Client: This site on fatty acid-binding protein 1 from Eumalacostraca sets polar and charged strand residues beside a hydrophobic patch. How can one antibody Fv satisfy both?

The target is: MSIAGKYVLSGNEKYADWLSAVGIPADLAAKLEAAKPSLDVTQSGNDIVIKTTAGDKNFTNTITLGKESQATLPGGIEYTVKLTLSGTTLNGTWDFGGKTGTATVEFTADGVTQTMIYNNIASKRIYSRQ

The starting design is: VH: DVQLQESGPSLVKPSQTLSLTCSVTGDPVTNGPSSWIRKFPGNRLEYMGFVLNPEEIHYNPSLKSRISITRDTSKNQYYLDLNSVTTEDTATYYCANRGGVYWGQGTLVTVSA VL: DIVLTQSPATLSVTPGNSVSLSCRASQSVDYFLHWYQQKSHESPRLLIKYSWLRMSGIPSRFSGSGSGTDFTLSINSVETEDFGMYFCQQSNSNPFTFGGGTKLEIK

Predicted starting complex, target first:
């Protein structure tokens, strides 16, 4: 099963809690939680390119495996990750303004689950495969 | 550690093309926006343009007819070409990566006959 | 183009005192307003991203606030190393633009 594909956000778990914990202002956090991004994922060697559409915003990230890479929250807010790929699961860490935690991105036949952990808040963003 | 270094001429004659290179170590050039910014005498900063991933390039409209930003991922470099320069293009030119998280030292380019 | 107006143009302060620097946008830039410090003979240094997010390695005496059109950079208990130029920059629309700067100098 390839990680390449198109995905649409279908749900969140504790995302608002995570946004608050990392210091996102409340009105901005509400906008980010309400967003329903779509992803177009491709892979070329050690580079995973993720094109995201969320409302009127479009952004693209290149995740270079094993190296610090830029990622983007819905709404266009940038942060960094350092991820490795094992099978179809990305594992590693995220950094947002000096706060850090673990990140896991699991690809399955049904979709993608992104888990971001900070201060015992395990936030999940769940996408359905198109 | 990430380092950016500008290189190119310090003196360019009017009507010529200014060509600069940004060499990046410790981070791939594809990791976030890669930018060219210049500072004029008198502390005025101008955002000239940037490259997004994938290969999406955005120019300041005031420069659009004269500017070209390109990159070479195999060398981990990106480049500025500014055509038809005048003395008003005299400035310190900076490359910056990840939208301004990392900056080069800057290079003064003087446009003079 | 979005015009960013910084005030005051020059701010004289005795170390240990606190200051606020203003940046006003000609139209809304949402939270996409960033603050840079530039000391003499140095490259700009990103202090605050997205109006509020203090970058890694930036002392906690720096903070930012605002959204839309009115933005503030606050420096509590200014230290001698803080003197220099401060610029705001917006990334809401192309072209990205900078403010004219505020010079922070010793009183």
């Amino acid at each position: 099963m390839s990680i390449a594909g198109k995905y649409v956000l279908s749900g969140n778990e504790k995302y608002a809690d995570w946004l608050s914990a990392v210091g996102i202002p409340a009105d901005l956090a509400a906008k980010l939680e309400a967003a329903k991004p779509s992803l177009d994922v491709t892979q070329s060697g050690n580079d995973i390119v993720i094109k995201t559409t969320a409302g009127d915003k479009n952004f693209t990230n290149t995740i270079t495996l094993g190296k610090e890479s830029q990622a983007t929250l819905p709404g266009g807010i940038e942060y960094t990750v350092k991820l490795t790929l094992s099978g179809t699961t990305l594992n590693g860490t995220w950094d947002f303004g000096g706060k850090t935690g673990t990140a896991t991105v699991e690809f399955t036949a049904d979709g993608v689950t992104q888990t971001m952990i900070y201060n015992n808040i395990a936030s999940k963003r769940i996408y359905s495969r198109q | 550690d990430v380092q950016l270094q500008e290189s190119g001429p310090s003196l360019v004659k009017p009507s010529q093309t200014l060509s600069l290179t940004c060499s990046v170590t410790g981070d791939p050039v594809t990791n976030g926006p890669s930018s060219w910014i210049r500072k004029f005498p008198g502390n005025r900063l101008e955002y000239m343009g940037f490259v997004l991933n994938p290969e999406e390039i955005h120019y300041n409209p005031s420069l659009k007819s004269r500017i070209s930003i390109t990159r070479d991922t195999s060398k981990n470099q990106y480049y500025l070409d500014l055509n038809s320069v005048t003395t008003e293009d005299t400035a310190t030119y900076y490359c910056a990566n990840r939208g301004g998280v990392y900056w080069g030292q800057g290079t003064l380019v003087t446009v003079s006959a | 183009d979005i015009v960013l107006t910084q005030s005051p143009a020059t701010l004289s302060v005795t170390p240990g005192n606190s200051v606020s620097l203003s940046c006003r946008a000609s139209q809304s830039v949402d939270y996409f307003l960033h603050w840079y410090q530039q000391k003499s003979h140095e490259s700009p240094r990103l202090l605050i991203k997205y109006s509020w997010l203090r970058m890694s390695g930036i002392p906690s005496r720096f903070s930012g606030s605002g959204s839309g059109t009115d933005f503030t950079l606050s420096i509590n208990s200014v230290e001698t190393e803080d003197f220099g130029m401060y610029f705001c920059q917006q990334s809401n629309s192309n072209p990205f633009t900078f403010g004219g700067g505020t010079k922070l100098e010793i009183k």

Consultant: It must cover the nonpolar surface while finding partners for the polar groups it buries. All structures and outcomes here are computed predictions, with no assay behind them. Numbering runs sequentially along each chain.

Client: Judge the candidate with P to R at VH position 33: does binding drop?

Consultant: No, predicted binding climbs. Proline only grazes target Q70 and E78, whereas the long, positive arginine forms a salt bridge with E78, the likely source of the gain. This becomes the working design.

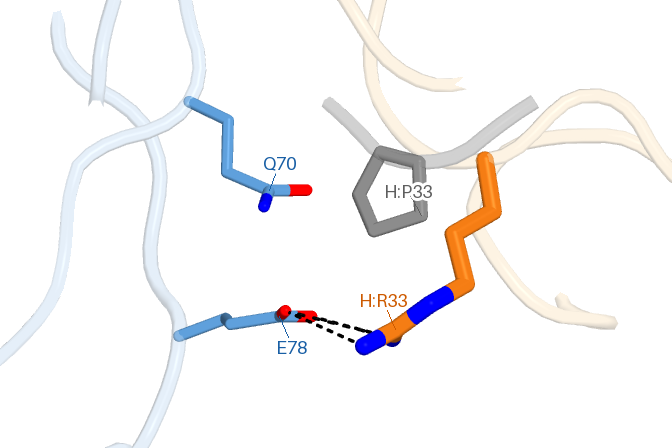
P to R at VH position 33 near target Q70 and E78, with the old side chain gray, the new orange and target residues blue. Throughout, dashed lines are the polar contacts of just the one model drawn; only those that persist from model to model count as bonds in the text.

Client: Would R to S at VH position 33, with Y to F at VL position 31, compromise the hold?

Consultant: Yes, the predicted hold weakens. Serine loses the bridge to target E78. Phenylalanine keeps target L28 but loses P25 and D27, having no hydroxyl to hydrogen-bond with the latter. Either change could be responsible.

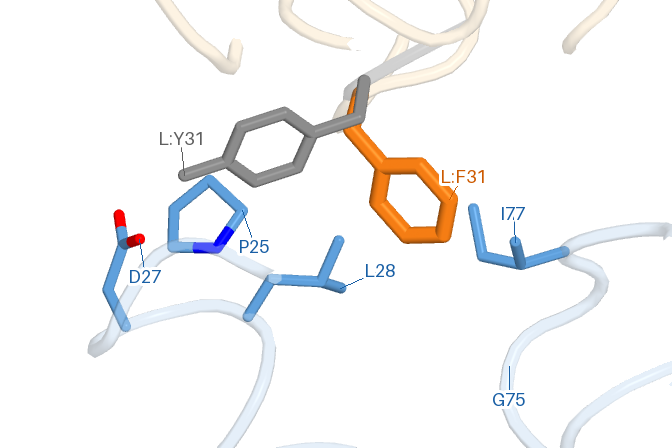
Y to F at VL position 31, near target P25, D27 and L28.

Client: Does N to S at VH position 31, with M to Q at VL position 55, improve binding?

Consultant: No, the prediction is roughly neutral. Serine turns glancing contact into backbone-mediated hydrogen bonds with target E68 and T80, but VL Y31 loses target P25 and D27, perhaps offsetting that. Neither residue at VL 55 engages the target. The working design stays.

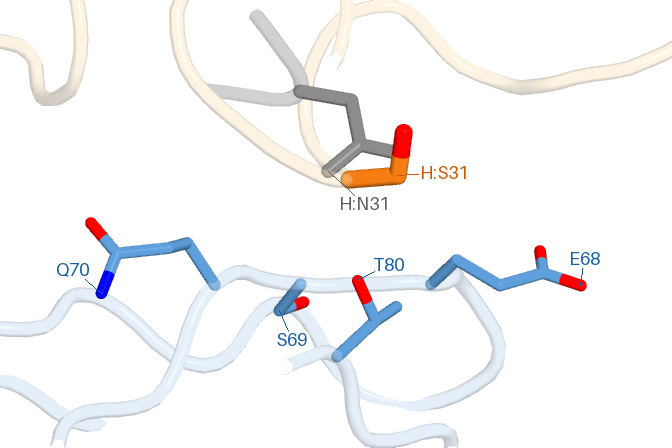
N to S at VH position 31, near target E68 and T80.

Client: In what direction, if any, would V to I at VH position 101 move binding?

Consultant: Predicted binding stays put. Neither side chain makes lasting target contact, so the extra carbon presumably adds nothing. Valine remains.

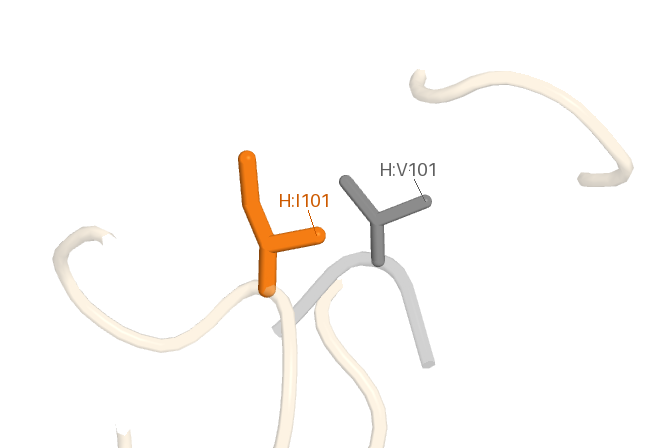
V to I at VH position 101, with no target residue close enough to draw.

Client: Judge N to S at VH position 31 with E to D at VH position 56: does binding drop?

Consultant: No, it is predicted to climb, and both changes enter the working design. Serine again bonds to target E68 and T80, while the shorter acid gives up a faint touch on target T60. VH P28 now meets target E68, and VH T30 bonds to the backbone of target E68 and Q70. That closer fit may outweigh VH R98 losing its bridge to E68 and VL Y31 losing packing, though neither change is isolated.

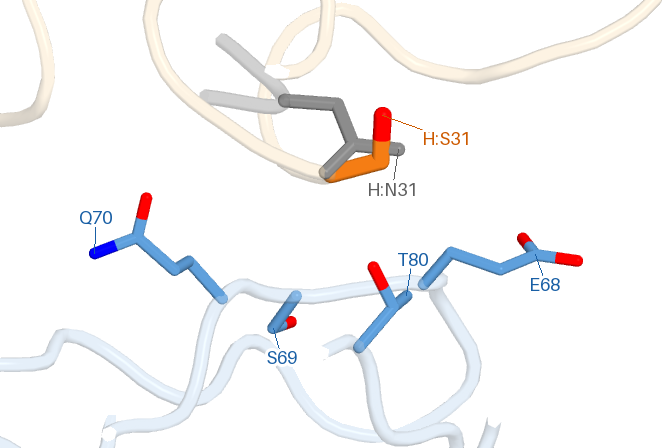
N to S at VH position 31, near target E68, Q70 and T80.

Client: Would S to G at VL position 51 compromise the hold?

Consultant: Unlikely; the modelled hold stays the same. Neither residue has a steady partner on the target, and serine is retained.

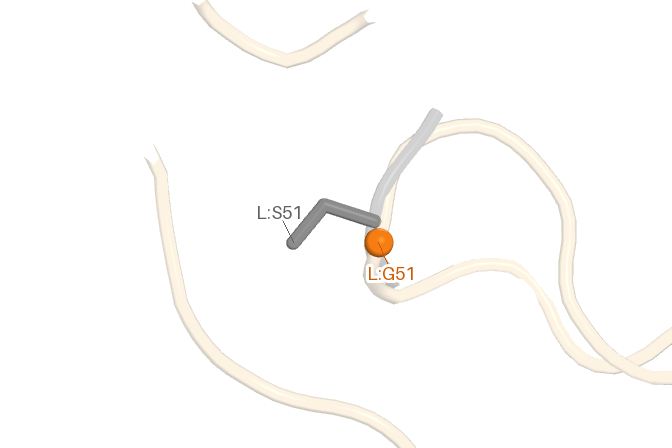
S to G at VL position 51, with no target residue close enough to draw.

Client: Does F to M at VL position 32 improve binding?

Consultant: No, it makes predicted binding worse. Phenylalanine rests on target G76, and methionine reaches I77 too. But amid other shifts, VH S31 loses target E68 and VH R98 loses packing against target T80. The rigid ring may seat the whole binder better.

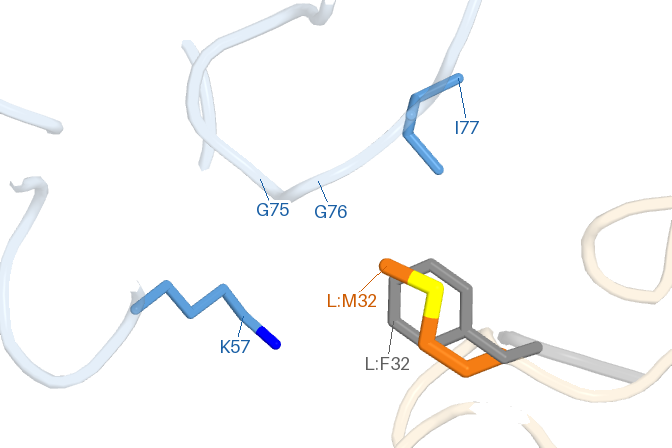
F to M at VL position 32, near target G76 and I77.

Client: Which way would L to Y at VH position 52, with S to G at VL position 51, move binding?

Consultant: Neither way, by the prediction. Tyrosine keeps leucine's contact with target Q70, adds N61 and bonds to the T62 backbone; glycine engages nothing. VH S31 gains a backbone bond to Q70, but earlier ones from VH T30 and S31 disappear, possibly an even trade. Neither change is kept.

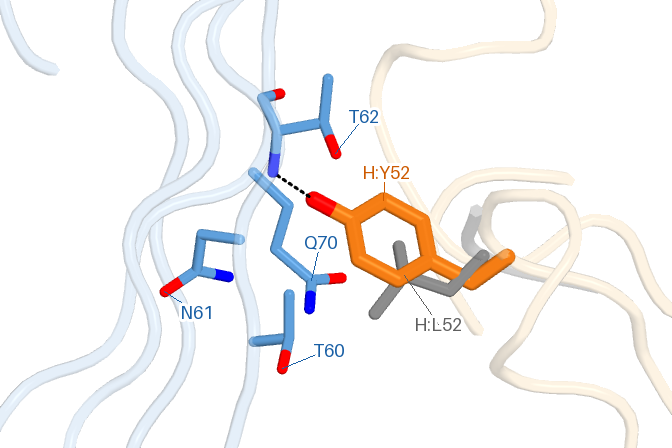
L to Y at VH position 52, near target N61, T62 and Q70.

Client: Judge W to N at VL position 52: does binding drop?

Consultant: Yes, predicted binding drops. Tryptophan spreads over target G23, I24, P25 and F96, while asparagine reaches only P25. A small polar amide seems a poor cover for this hydrophobic patch.

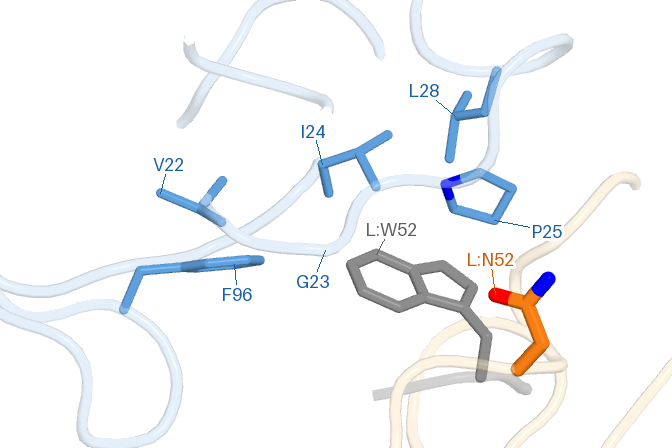
W to N at VL position 52, near target G23, I24, P25 and F96.

Client: Would S to K at VH position 31, with F to S at VL position 32, compromise the hold?

Consultant: Yes, the predicted hold is far weaker. Lysine forms a salt bridge with target E68, but the old serine's backbone bonds vanish, as do contacts from VH P28. At VL 32, serine loses target G76. New charge pairing apparently cannot repay these losses, and the blame cannot be divided.

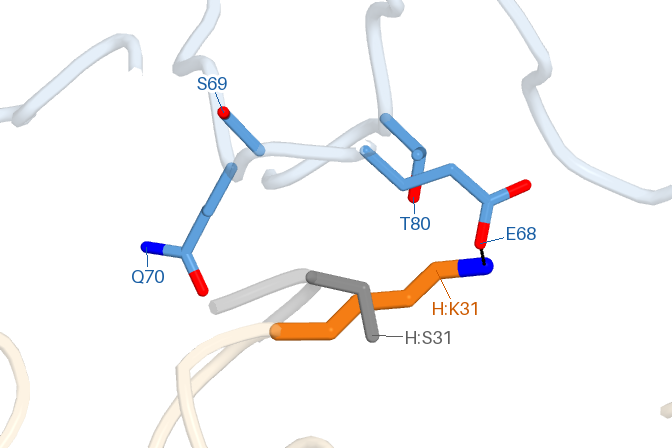
S to K at VH position 31, near target E68 and T80.

Client: Does R to S at VH position 98 improve binding?

Consultant: No, computed binding is far worse. Arginine lies against target T80 and hydrogen-bonds to it; serine falls short. VH P28 and T30 also lose contacts, suggesting that arginine helps keep their loop against the target.

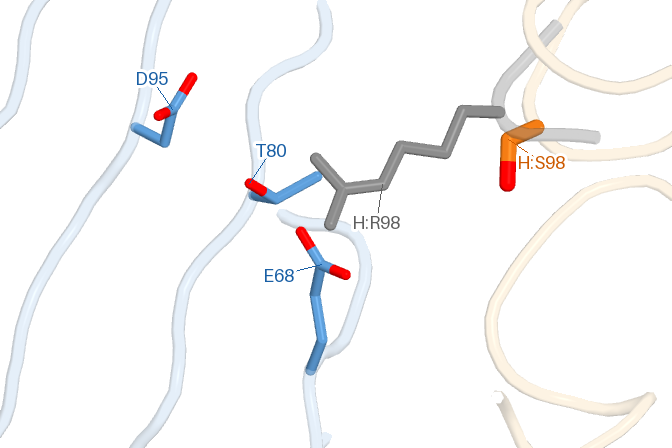
R to S at VH position 98, near target E68, T80 and D95.

Client: In what direction would L to Y at VH position 52, with P to E at VH position 54, move binding?

Consultant: Upward, in the prediction, so both join the working design. Tyrosine makes its earlier contacts with target N61, T62 and Q70, and now also hydrogen-bonds to N61. Neither residue at VH 54 holds the target. Removing proline might let the loop settle differently, but the contacts do not establish that.

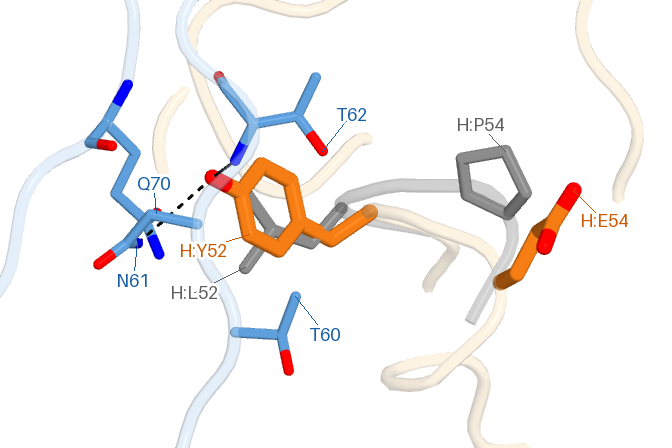
L to Y at VH position 52 and P to E at VH position 54, near target T60, N61, T62 and Q70.

Client: Judge E to D at VH position 55 with R to H at VH position 98: does binding drop?

Consultant: Yes, predicted binding drops sharply. Aspartate keeps the bridge to target K51 and the hydrogen bond to target T60, losing only packing there. Histidine merely brushes target T80. Given the serine result at VH 98, losing arginine is the likelier cause, though both changes may matter.

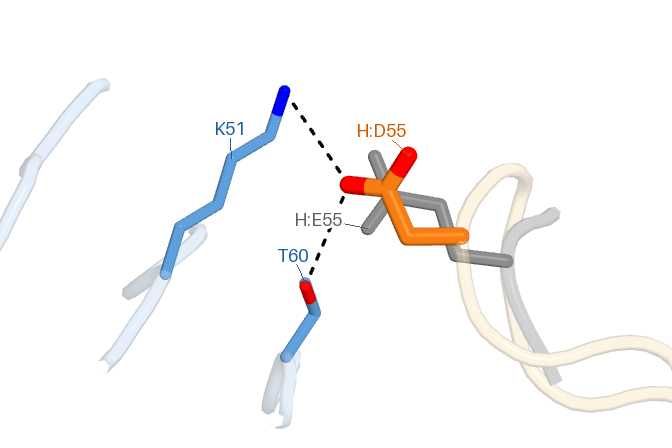
E to D at VH position 55, near target K51 and T60.

Client: Would E to Q at VH position 55 compromise the hold?

Consultant: Unlikely; the expected hold is about the same. Glutamine still lies against target T60 but loses that hydrogen bond and the K51 bridge, while VH N53 gains a bond to target T62. The charge appears dispensable, though glutamate stays.

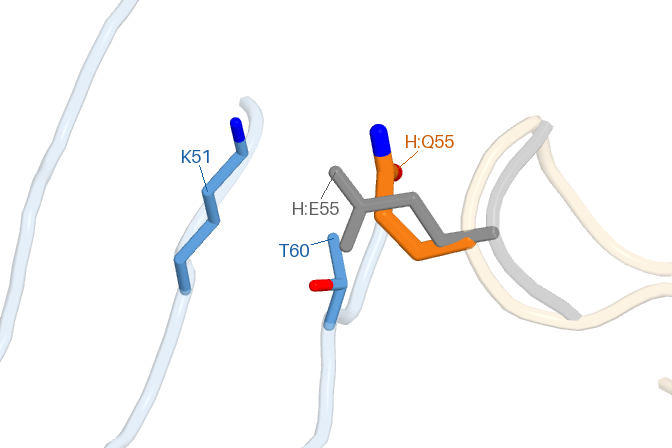
E to Q at VH position 55, near target K51 and T60.

Client: Does Y to R at VH position 52, with Y to N at VL position 31, improve binding?

Consultant: No, predicted binding is much worse. Arginine keeps target Q70 and bonds to the T60 backbone but abandons N61 and T62. Asparagine scarcely reaches target L28, where tyrosine rested. Losing either ring's broad surface could explain it.

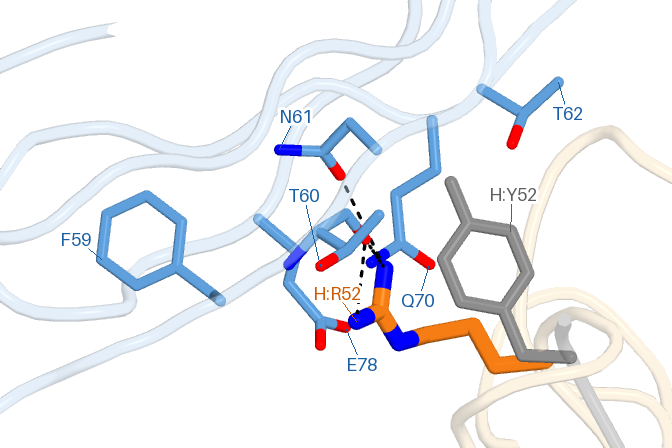
Y to R at VH position 52, near target T60, N61, T62 and Q70.

Client: Which way would S to R at VH position 31, with G to S at VH position 32, move binding?

Consultant: Steeply downward, as modelled. Arginine only skims target K67 through Q70, losing the backbone bond to Q70. Serine loses glycine's faint contact there, and VH P28 leaves target K67 and E68. Added bulk at either position may push the loop away.

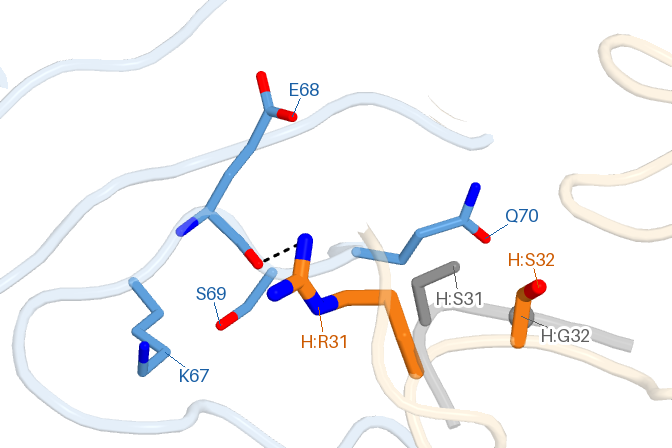
S to R at VH position 31 and G to S at VH position 32, near target K67, E68, S69 and Q70, with the old binder laid onto the new pose.

Client: Which design comes out best?

Consultant: The one carrying VH S31, R33, Y52, E54 and D56, with VL unchanged. It is predicted to bind far better than the start, with a confidently modelled interface.

Its sequence is: VH: DVQLQESGPSLVKPSQTLSLTCSVTGDPVTSGRSSWIRKFPGNRLEYMGFVYNEEDIHYNPSLKSRISITRDTSKNQYYLDLNSVTTEDTATYYCANRGGVYWGQGTLVTVSA VL: DIVLTQSPATLSVTPGNSVSLSCRASQSVDYFLHWYQQKSHESPRLLIKYSWLRMSGIPSRFSGSGSGTDFTLSINSVETEDFGMYFCQQSNSNPFTFGGGTKLEIK

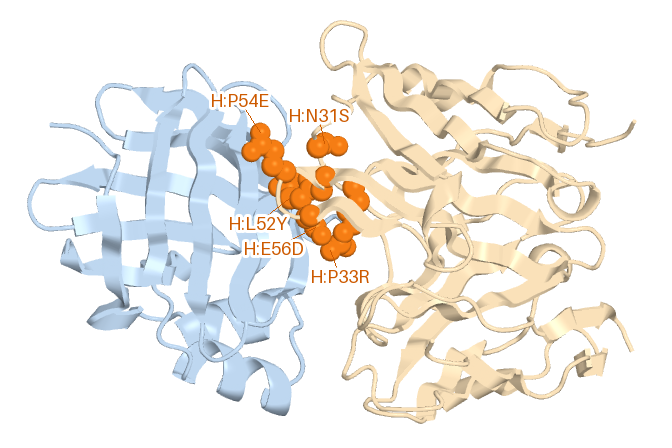
The final complex, with the target pale blue, the binder pale orange and side chains that differ from the start as orange spheres.

Client: What does this target want from a binder?

Consultant: On the polar side, the predictions favor arginine at VH 33 for target E78 and at VH 98 for target T80. They favor small residues at VH 31 and 32, near the target backbone around Q70, and tyrosine at VH 52 for target N61 and T62 when paired with VH E54.

On the hydrophobic side, they favor aromatics: VL W52 over target G23 to P25 and F96, VL F32 on target G76 and, less certainly, VL Y31 on target L28. Avoid replacing those rings, shortening those arginines or trading backbone hydrogen bonds for a new salt bridge.